Side-chain changes in a minibinder against a peptide methionine sulfoxide reductase

The target was a Flavobacteriaceae sequence listed as a peptide methionine sulfoxide reductase, possibly representing one domain.

Target sequence: MMLPYLNSIPEGFCKGFYNKTPYRITKQIFNKGKSGKIFAEASDGSDFISLNYYITKRGFLLKPCEMASEKVVHFLRNITLCNETLSRENHLQK

Starting binder sequence: NEEGLSEKEKEKLRKKYLKRAEKLIKKLKKFEKKLKKEGIEGDKADDAELLLLMAQNAYYQIKKYLYTPKQAEKEVNSIYSDSEKLINN

Predicted complex (target, then binder):
Amino acid sequence: MMLPYLNSIPEGFCKGFYNKTPYRITKQIFNKGKSGKIFAEASDGSDFISLNYYITKRGFLLKPCEMASEKVVHFLRNITLCNETLSRENHLQK
Amino acid sequence: NEEGLSEKEKEKLRKKYLKRAEKLIKKLKKFEKKLKKEGIEGDKADDAELLLLMAQNAYYQIKKYLYTPKQAEKEVNSIYSDSEKLINN
Repeated sequence: MMLPYLNSIPEGFCKGFYNKTPYRITKQIFNKGKSGKIFAEASDGSDFISLNYYITKRGFLLKPCEMASEKVVHFLRNITLCNETLSRENHLQK
Repeated sequence: NEEGLSEKEKEKLRKKYLKRAEKLIKKLKKFEKKLKKEGIEGDKADDAELLLLMAQNAYYQIKKYLYTPKQAEKEVNSIYSDSEKLINN
């Protein structure tokens, strides 16, 4: 059930709110969409989220980077993305 | 941020694990072809698919400087170990 939360985050850069704190979020997609990375950093530097994910024929796998699975799951389920148009054209690394 | 490593040492380690990830990708692709040729499906084929994706993901993140040398080492060695177990069993 985590795939819809993952898919709600656009490729590239976006902003959102988690735990009443603004976060800068970057999603990078590899392998024709079958894997990727999400990195998110609180704007005040207090915290960050780092995870890899994989989409296989058997299903979806979420692999946190040196943090508890519960931390990244809670973030993904509870992030509220900002309604900004910048995320649609966020291709700074061309 | 790797304590005690010069930029030259960091680049040497990055290149080491980039090459190891590349070799791992080739090994896993060959293994997937073997499983397909033998008509093997199910958990073993699914595990091979996952390991290949993980190796490719690690390769790209190392190539794009998204991993520290320690992160590259840990991830690539973990995938290598799991791949050895899968291929040799």

The target site comprised strands bearing Phe30, Lys37, Asn52, Tyr54 and Lys63, with loops contributing Lys57, Arg58 and Glu66. The 89-residue starting binder met it through its second helix and the following loop, and all changes were made in the binder. Every structure and outcome here is a prediction, with no affinity measurement behind it.

Trial 1. Introduced into the starting binder, Leu53Ile+Lys74Ser conserved the predicted affinity. In the second helix, Leu53 had rested against target Asn31 and Lys34; isoleucine kept Lys34, reached Tyr54 and Thr56, and made a backbone hydrogen bond to Asn31. Serine in the third helix gave up only a marginal contact with target Glu66. The starting design remained the current lead.

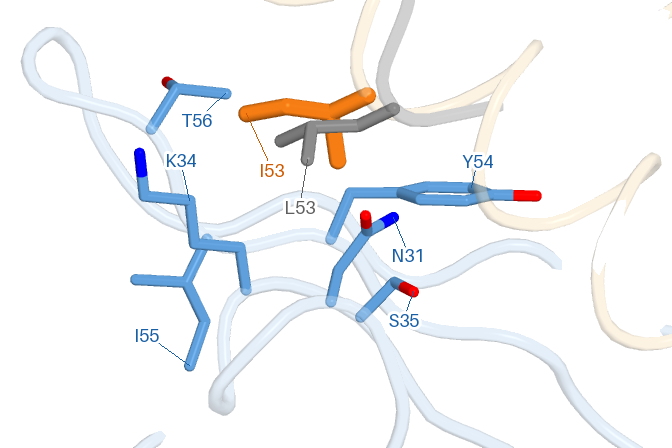
Leu53Ile near target Asn31, Lys34, Tyr54 and Thr56, with the old side chain gray, the new one orange and target residues blue. The close-ups each come from a single predicted structure, whose polar contacts are dashed; the discussion ignores those that don't recur across predictions.

Trial 2. With Leu50Gly+Lys64Met, the model showed looser binding. Leu50, in the second helix, had covered target Tyr54, Thr56 and Leu61, whereas glycine only grazed Thr56. Methionine retained little of the lysine's contact with target Phe30. Lost nonpolar packing at either position could explain the decline, and the pair was dropped.

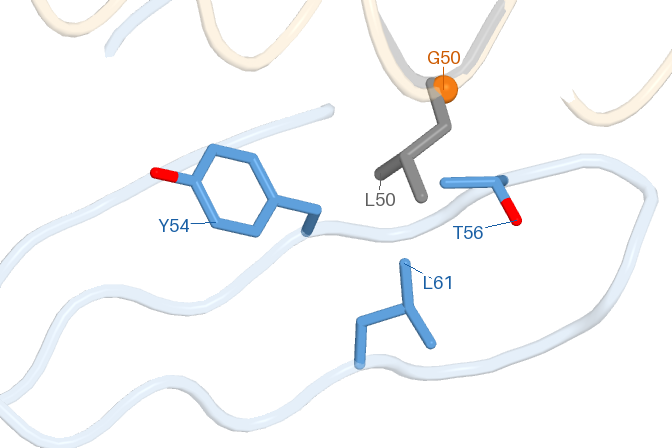
Leu50Gly beside target Tyr54, Thr56 and Leu61.

Trial 3. Met54Tyr+Gln56Asn was predicted to be unfavorable for binding. The new tyrosine, like methionine, lay against the target's Tyr54, while the shorter asparagine nearly lost target Asn31. Binder Glu49 exchanged its hydrogen bond to the target's Lys57 backbone for a salt bridge, and binder Asp46 left target Arg58, suggesting a shifted helix. Neither change was kept.

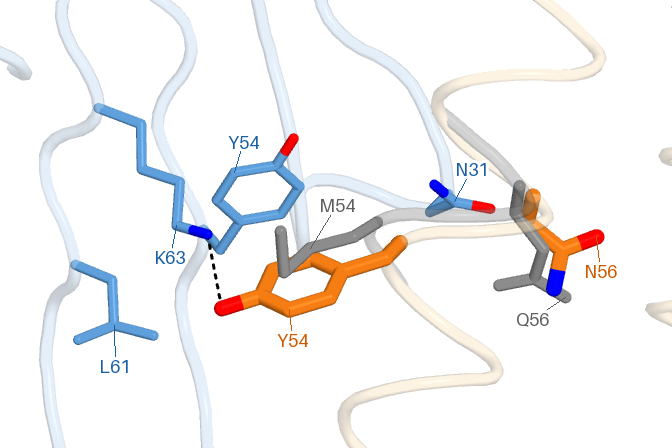
Met54Tyr+Gln56Asn with target Asn31, Tyr54, Leu61 and Lys63.

Trial 4. The computed consequence of Glu49Trp+Gln71Met was greatly weakened binding, and the pair was discarded. Glu49 had packed against target Thr56 and Lys57 and hydrogen-bonded to the latter's backbone; Gln71 had no lasting contact. A bulky indole may suit this polar edge poorly, but the variant could not be placed reliably, leaving the cause uncertain.

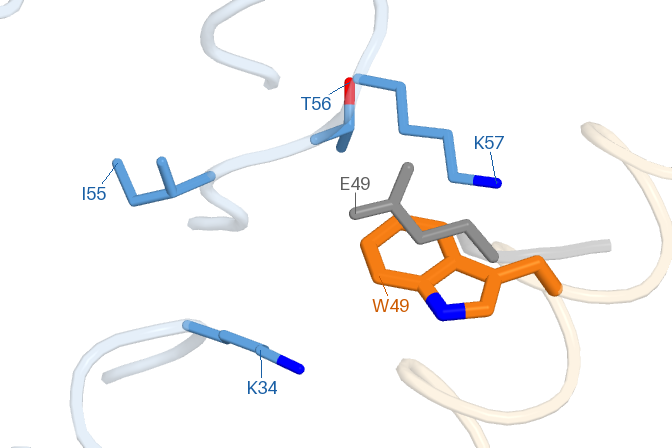
Glu49Trp near target Lys34, Thr56 and Lys57.

Trial 5. With Met54Trp+Asn57Phe, the modelled association seemed to deteriorate sharply. Met54 had contacted target Tyr54, and Asn57 had hydrogen-bonded to target Ser35. Phenylalanine cannot supply that bond, and two large rings may have crowded the middle of the helix face, although no dependable complex emerged to confirm this. The current lead stood.

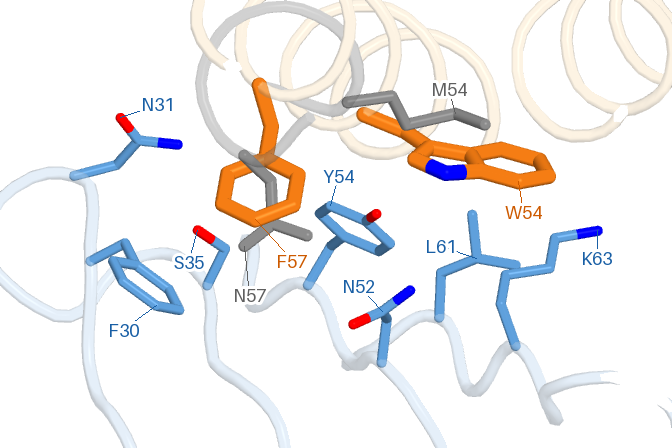
Met54Trp+Asn57Phe among target Phe30, Ser35, Asn52 and Tyr54.

Trial 6. After Asn57His+Gln61Asn, the complex was expected to form more readily. Histidine preserved the asparagine's contacts with target Ser35 and Tyr54, extended to Phe30 and Gly36, and hydrogen-bonded to both Ser35 and Asn52. The shortened binder residue 61 kept Phe30 but released Lys37 and Asn52. A compact polar ring plausibly suited this mixed aromatic and polar surface, perhaps helped by its smaller neighbor. This variant became the current lead.

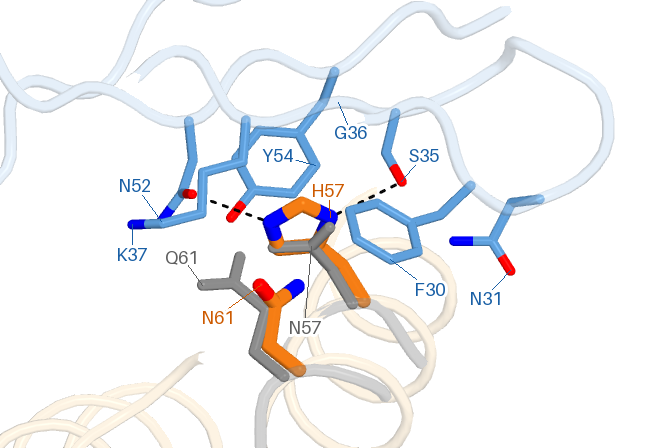
Asn57His+Gln61Asn with target Phe30, Ser35, Gly36, Asn52 and Tyr54.

Trial 7. Introduced into the current lead, Asp46Tyr+Glu49Gly severely compromised the predicted affinity and was rejected. The two acids had lain against target Arg58 and the Thr56–Lys57 segment, respectively. Removing negative charge beside this basic loop, or placing glycine in a helix, may have been costly; the new binding geometry was too uncertain to tell.

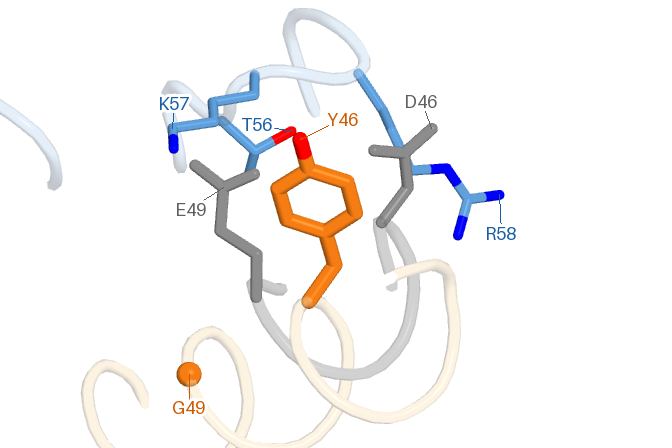
Asp46Tyr+Glu49Gly beside target Thr56, Lys57 and Arg58.

Trial 8. With Tyr67Lys+Glu75Ala, the model showed steady binding. The loop tyrosine's hydrogen bond to target Asn52 disappeared, as did the glutamate's faint contact with target Tyr54, and neither replacement engaged the target. Binder Tyr65 took over from Leu66 against target Gln28 and Phe30, which may have compensated. The current lead was retained.

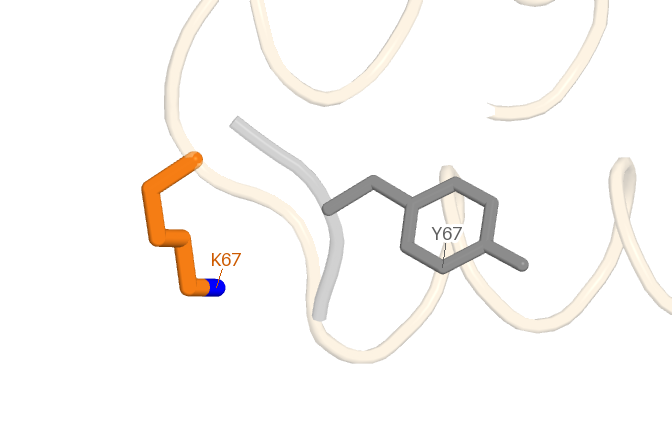
Tyr67Lys, with the old binder overlaid on the new pose and no target residue near enough to draw.

Trial 9. Asp47Met+Leu50Thr was computed to be neutral for binding and was not adopted. Methionine replaced a salt bridge to target Arg58 with packing, while threonine kept only Thr56 of the leucine's target partners. Binder Glu49 also lost its hydrogen bond to target Lys57. The contacts did not explain why these losses were tolerated.

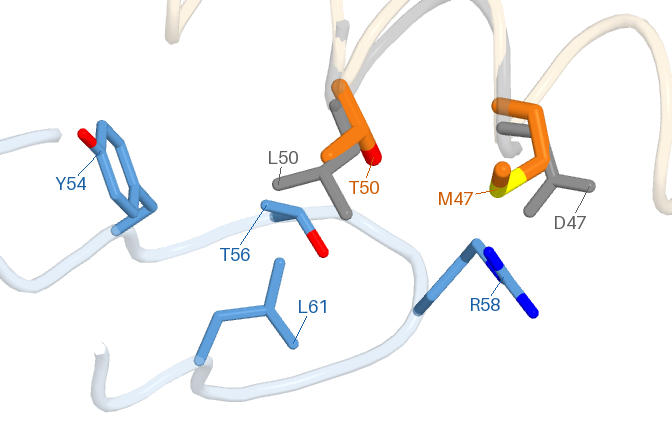
Asp47Met+Leu50Thr with target Tyr54, Thr56, Arg58 and Leu61.

Trial 10. The predicted consequence of His57Tyr+Leu66Gln was much weaker binding, with no trustworthy placement of the binder. His57 had bridged target Ser35 and Asn52, and loop residue Leu66 had covered target Gln28 and Phe30. As with phenylalanine earlier, a six-membered ring may have been too large at binder position 57, though losing the leucine could also have mattered. Both changes were abandoned.

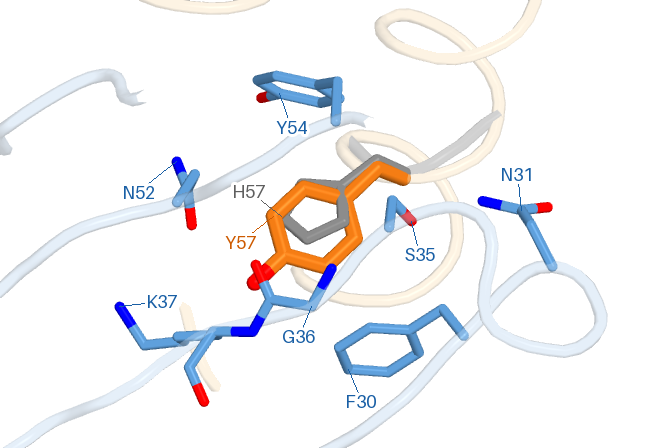
His57Tyr overlaid on the earlier design's pose, near target Phe30, Ser35, Asn52 and Tyr54.

Trial 11. With Asn61Val+Tyr67Trp, the modelled association seemed to improve. Valine maintained the contact with target Phe30 using a nonpolar side chain. Tryptophan kept the tyrosine's hydrogen bond to target Asn52 and added packing against Asn52 and Lys37, which binder Leu66 now also reached. Broader nonpolar coverage probably outweighed the loss of the hydrogen bond from binder Glu49. The pair joined the current lead.

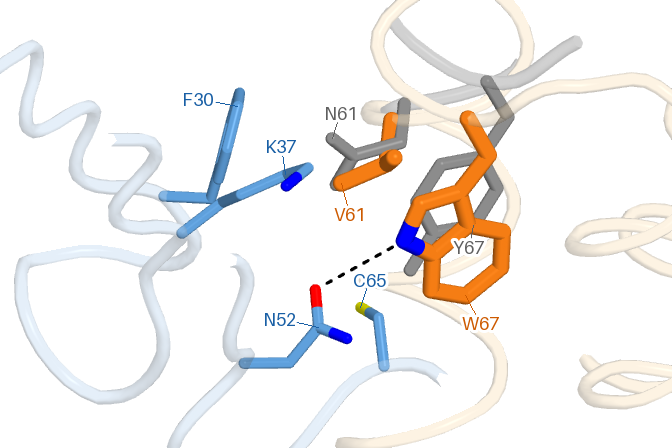
Asn61Val+Tyr67Trp beside target Phe30, Lys37 and Asn52.

Trial 12. After Tyr60Glu+Val61Arg, the complex was expected to form far less readily. Both second-helix positions still touched target Phe30, but with charged side chains. Arginine hydrogen-bonded to target Gln28 yet brought positive charge close to Lys37, and binder Lys64 lost Phe30. Repulsion and poorer aromatic coverage were likely contributors, and the variant was set aside.

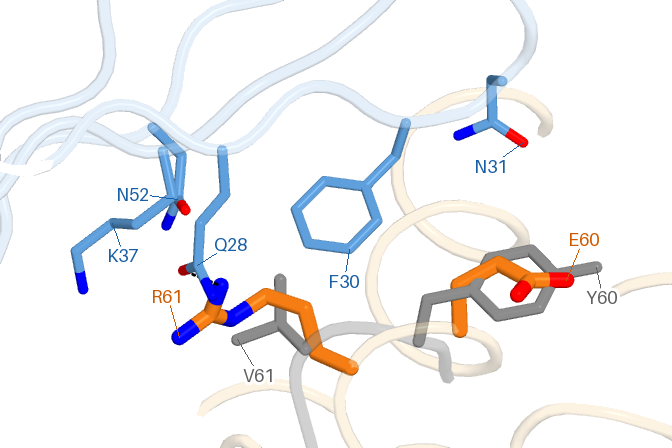
Tyr60Glu+Val61Arg with target Gln28, Phe30 and Lys37.

Trial 13. Introduced together, Asp46Tyr+Glu49Thr compromised the predicted affinity. Tyrosine spread from target Arg58 to Lys57 and Thr56, hydrogen-bonding to the latter, but threonine lost the glutamate's contact with Lys57. The salt bridge from binder Asp47 to Arg58 also broke. The extra packing apparently did not make up for removing acids near the basic loop, and the current lead stayed.

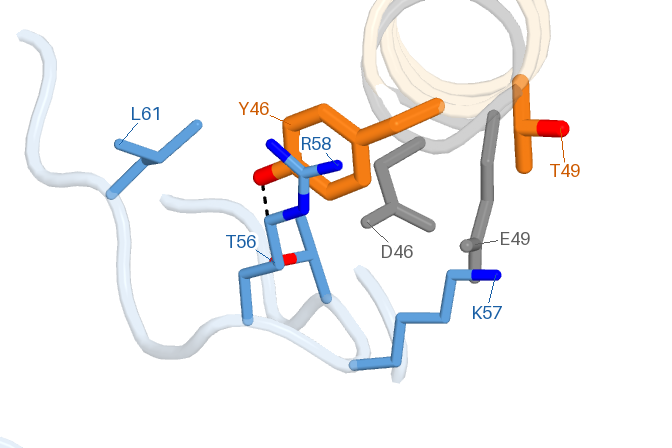
Asp46Tyr+Glu49Thr near target Thr56, Lys57 and Arg58.

Trial 14. With Asp46Ala+Leu50Phe, the model showed looser binding. Alanine still touched target Arg58, and phenylalanine met the same target residues as leucine: Tyr54, Thr56 and Leu61. The contacts thus offered no explanation, although lost charge or excess bulk was possible. Neither change was carried forward.

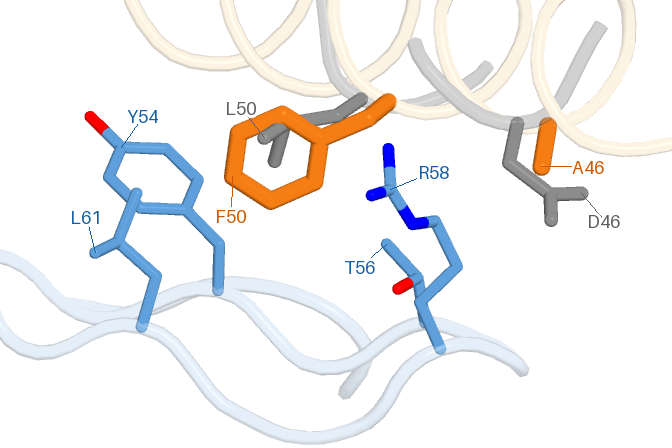
Asp46Ala+Leu50Phe with target Tyr54, Thr56, Arg58 and Leu61.

Trial 15. Leu53Tyr+Trp67Leu was predicted to be strongly unfavorable for binding. Tyrosine gained target Thr56 and a backbone hydrogen bond to Asn31, but lost the leucine's packing on Ser35 and Tyr54. The new loop leucine lost target Asn52 and only brushed Lys37, while binder Leu66 left Phe30 and Lys37. Both the helix and the loop appeared to fit less well, and the pair was rejected.

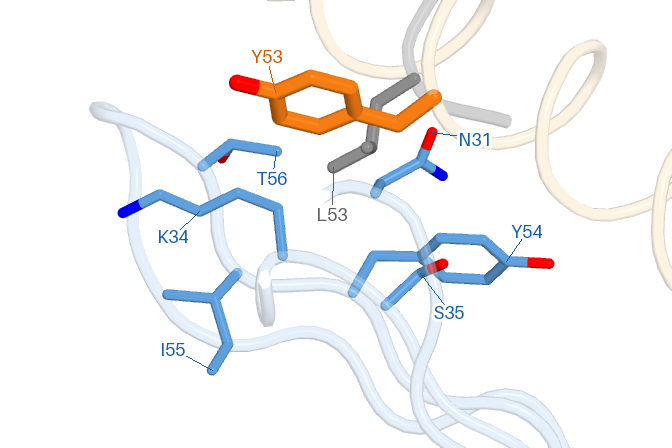
Leu53Tyr among target Asn31, Lys34, Ser35, Tyr54 and Thr56.

Trial 16. The computed consequence of Lys70Arg+Gln71Tyr was strengthened binding. In the third helix, position 70 made no lasting target contact with either side chain. Tyrosine settled against target Cys65 and Glu66, which glutamine had only skimmed. Binder Glu75 gained a salt bridge to target Lys63, and binder Glu49 recovered its hydrogen bond. The ring plausibly helped seat the third helix, though its effect was not isolated. Both changes were kept.

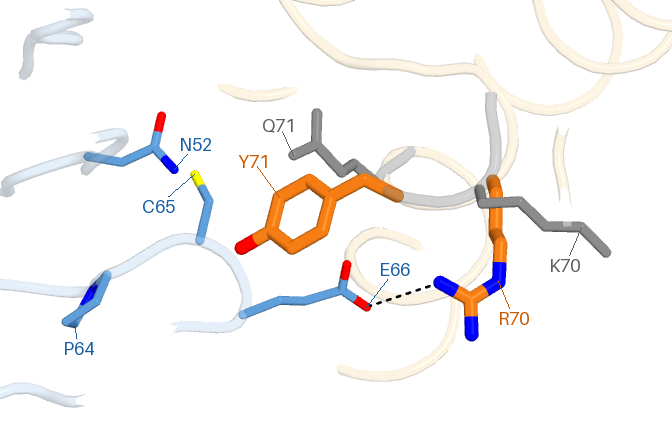
Lys70Arg+Gln71Tyr near target Pro64, Cys65 and Glu66.

The best design overall carried Asn57His+Gln61Val+Tyr67Trp+Lys70Arg+Gln71Tyr. It had a confidently modelled interface and was predicted to bind far better than the starting binder.

Final binder sequence: NEEGLSEKEKEKLRKKYLKRAEKLIKKLKKFEKKLKKEGIEGDKADDAELLLLMAQHAYYVIKKYLWTPRYAEKEVNSIYSDSEKLINN

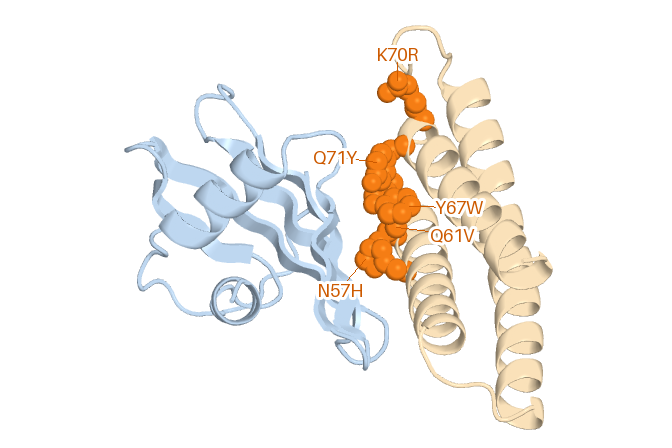
The final complex, with the target pale blue, the binder pale orange and side chains differing from the start as orange spheres.

Because changes were paired, preferences at individual positions remain inferences. At the center, the predictions favored a compact polar ring, binder His57, joining target Ser35 and Asn52, alongside medium-sized nonpolar residues at binder positions 50, 53 and 54 over target Tyr54. Binder Tyr60, Val61 and Leu66 covered target Phe30, while Trp67 supplied a broad ring and a hydrogen bond at target Lys37 and Asn52. At the edges, the favored design kept acids at binder positions 46 and 49 beside target Lys57 and Arg58; the acid at 47 appeared more dispensable. Its third helix offered Tyr71 to target Cys65 and Glu66, with Lys74 and Glu75 pairing with target Glu66 and Lys63.

The predictions argued against larger aromatics at binder positions 50, 53, 54 and 57, glycine at 49 or 50, removing the acids at 46 and 49, and charged replacements at 60 and 61, particularly a positive one beside target Lys37.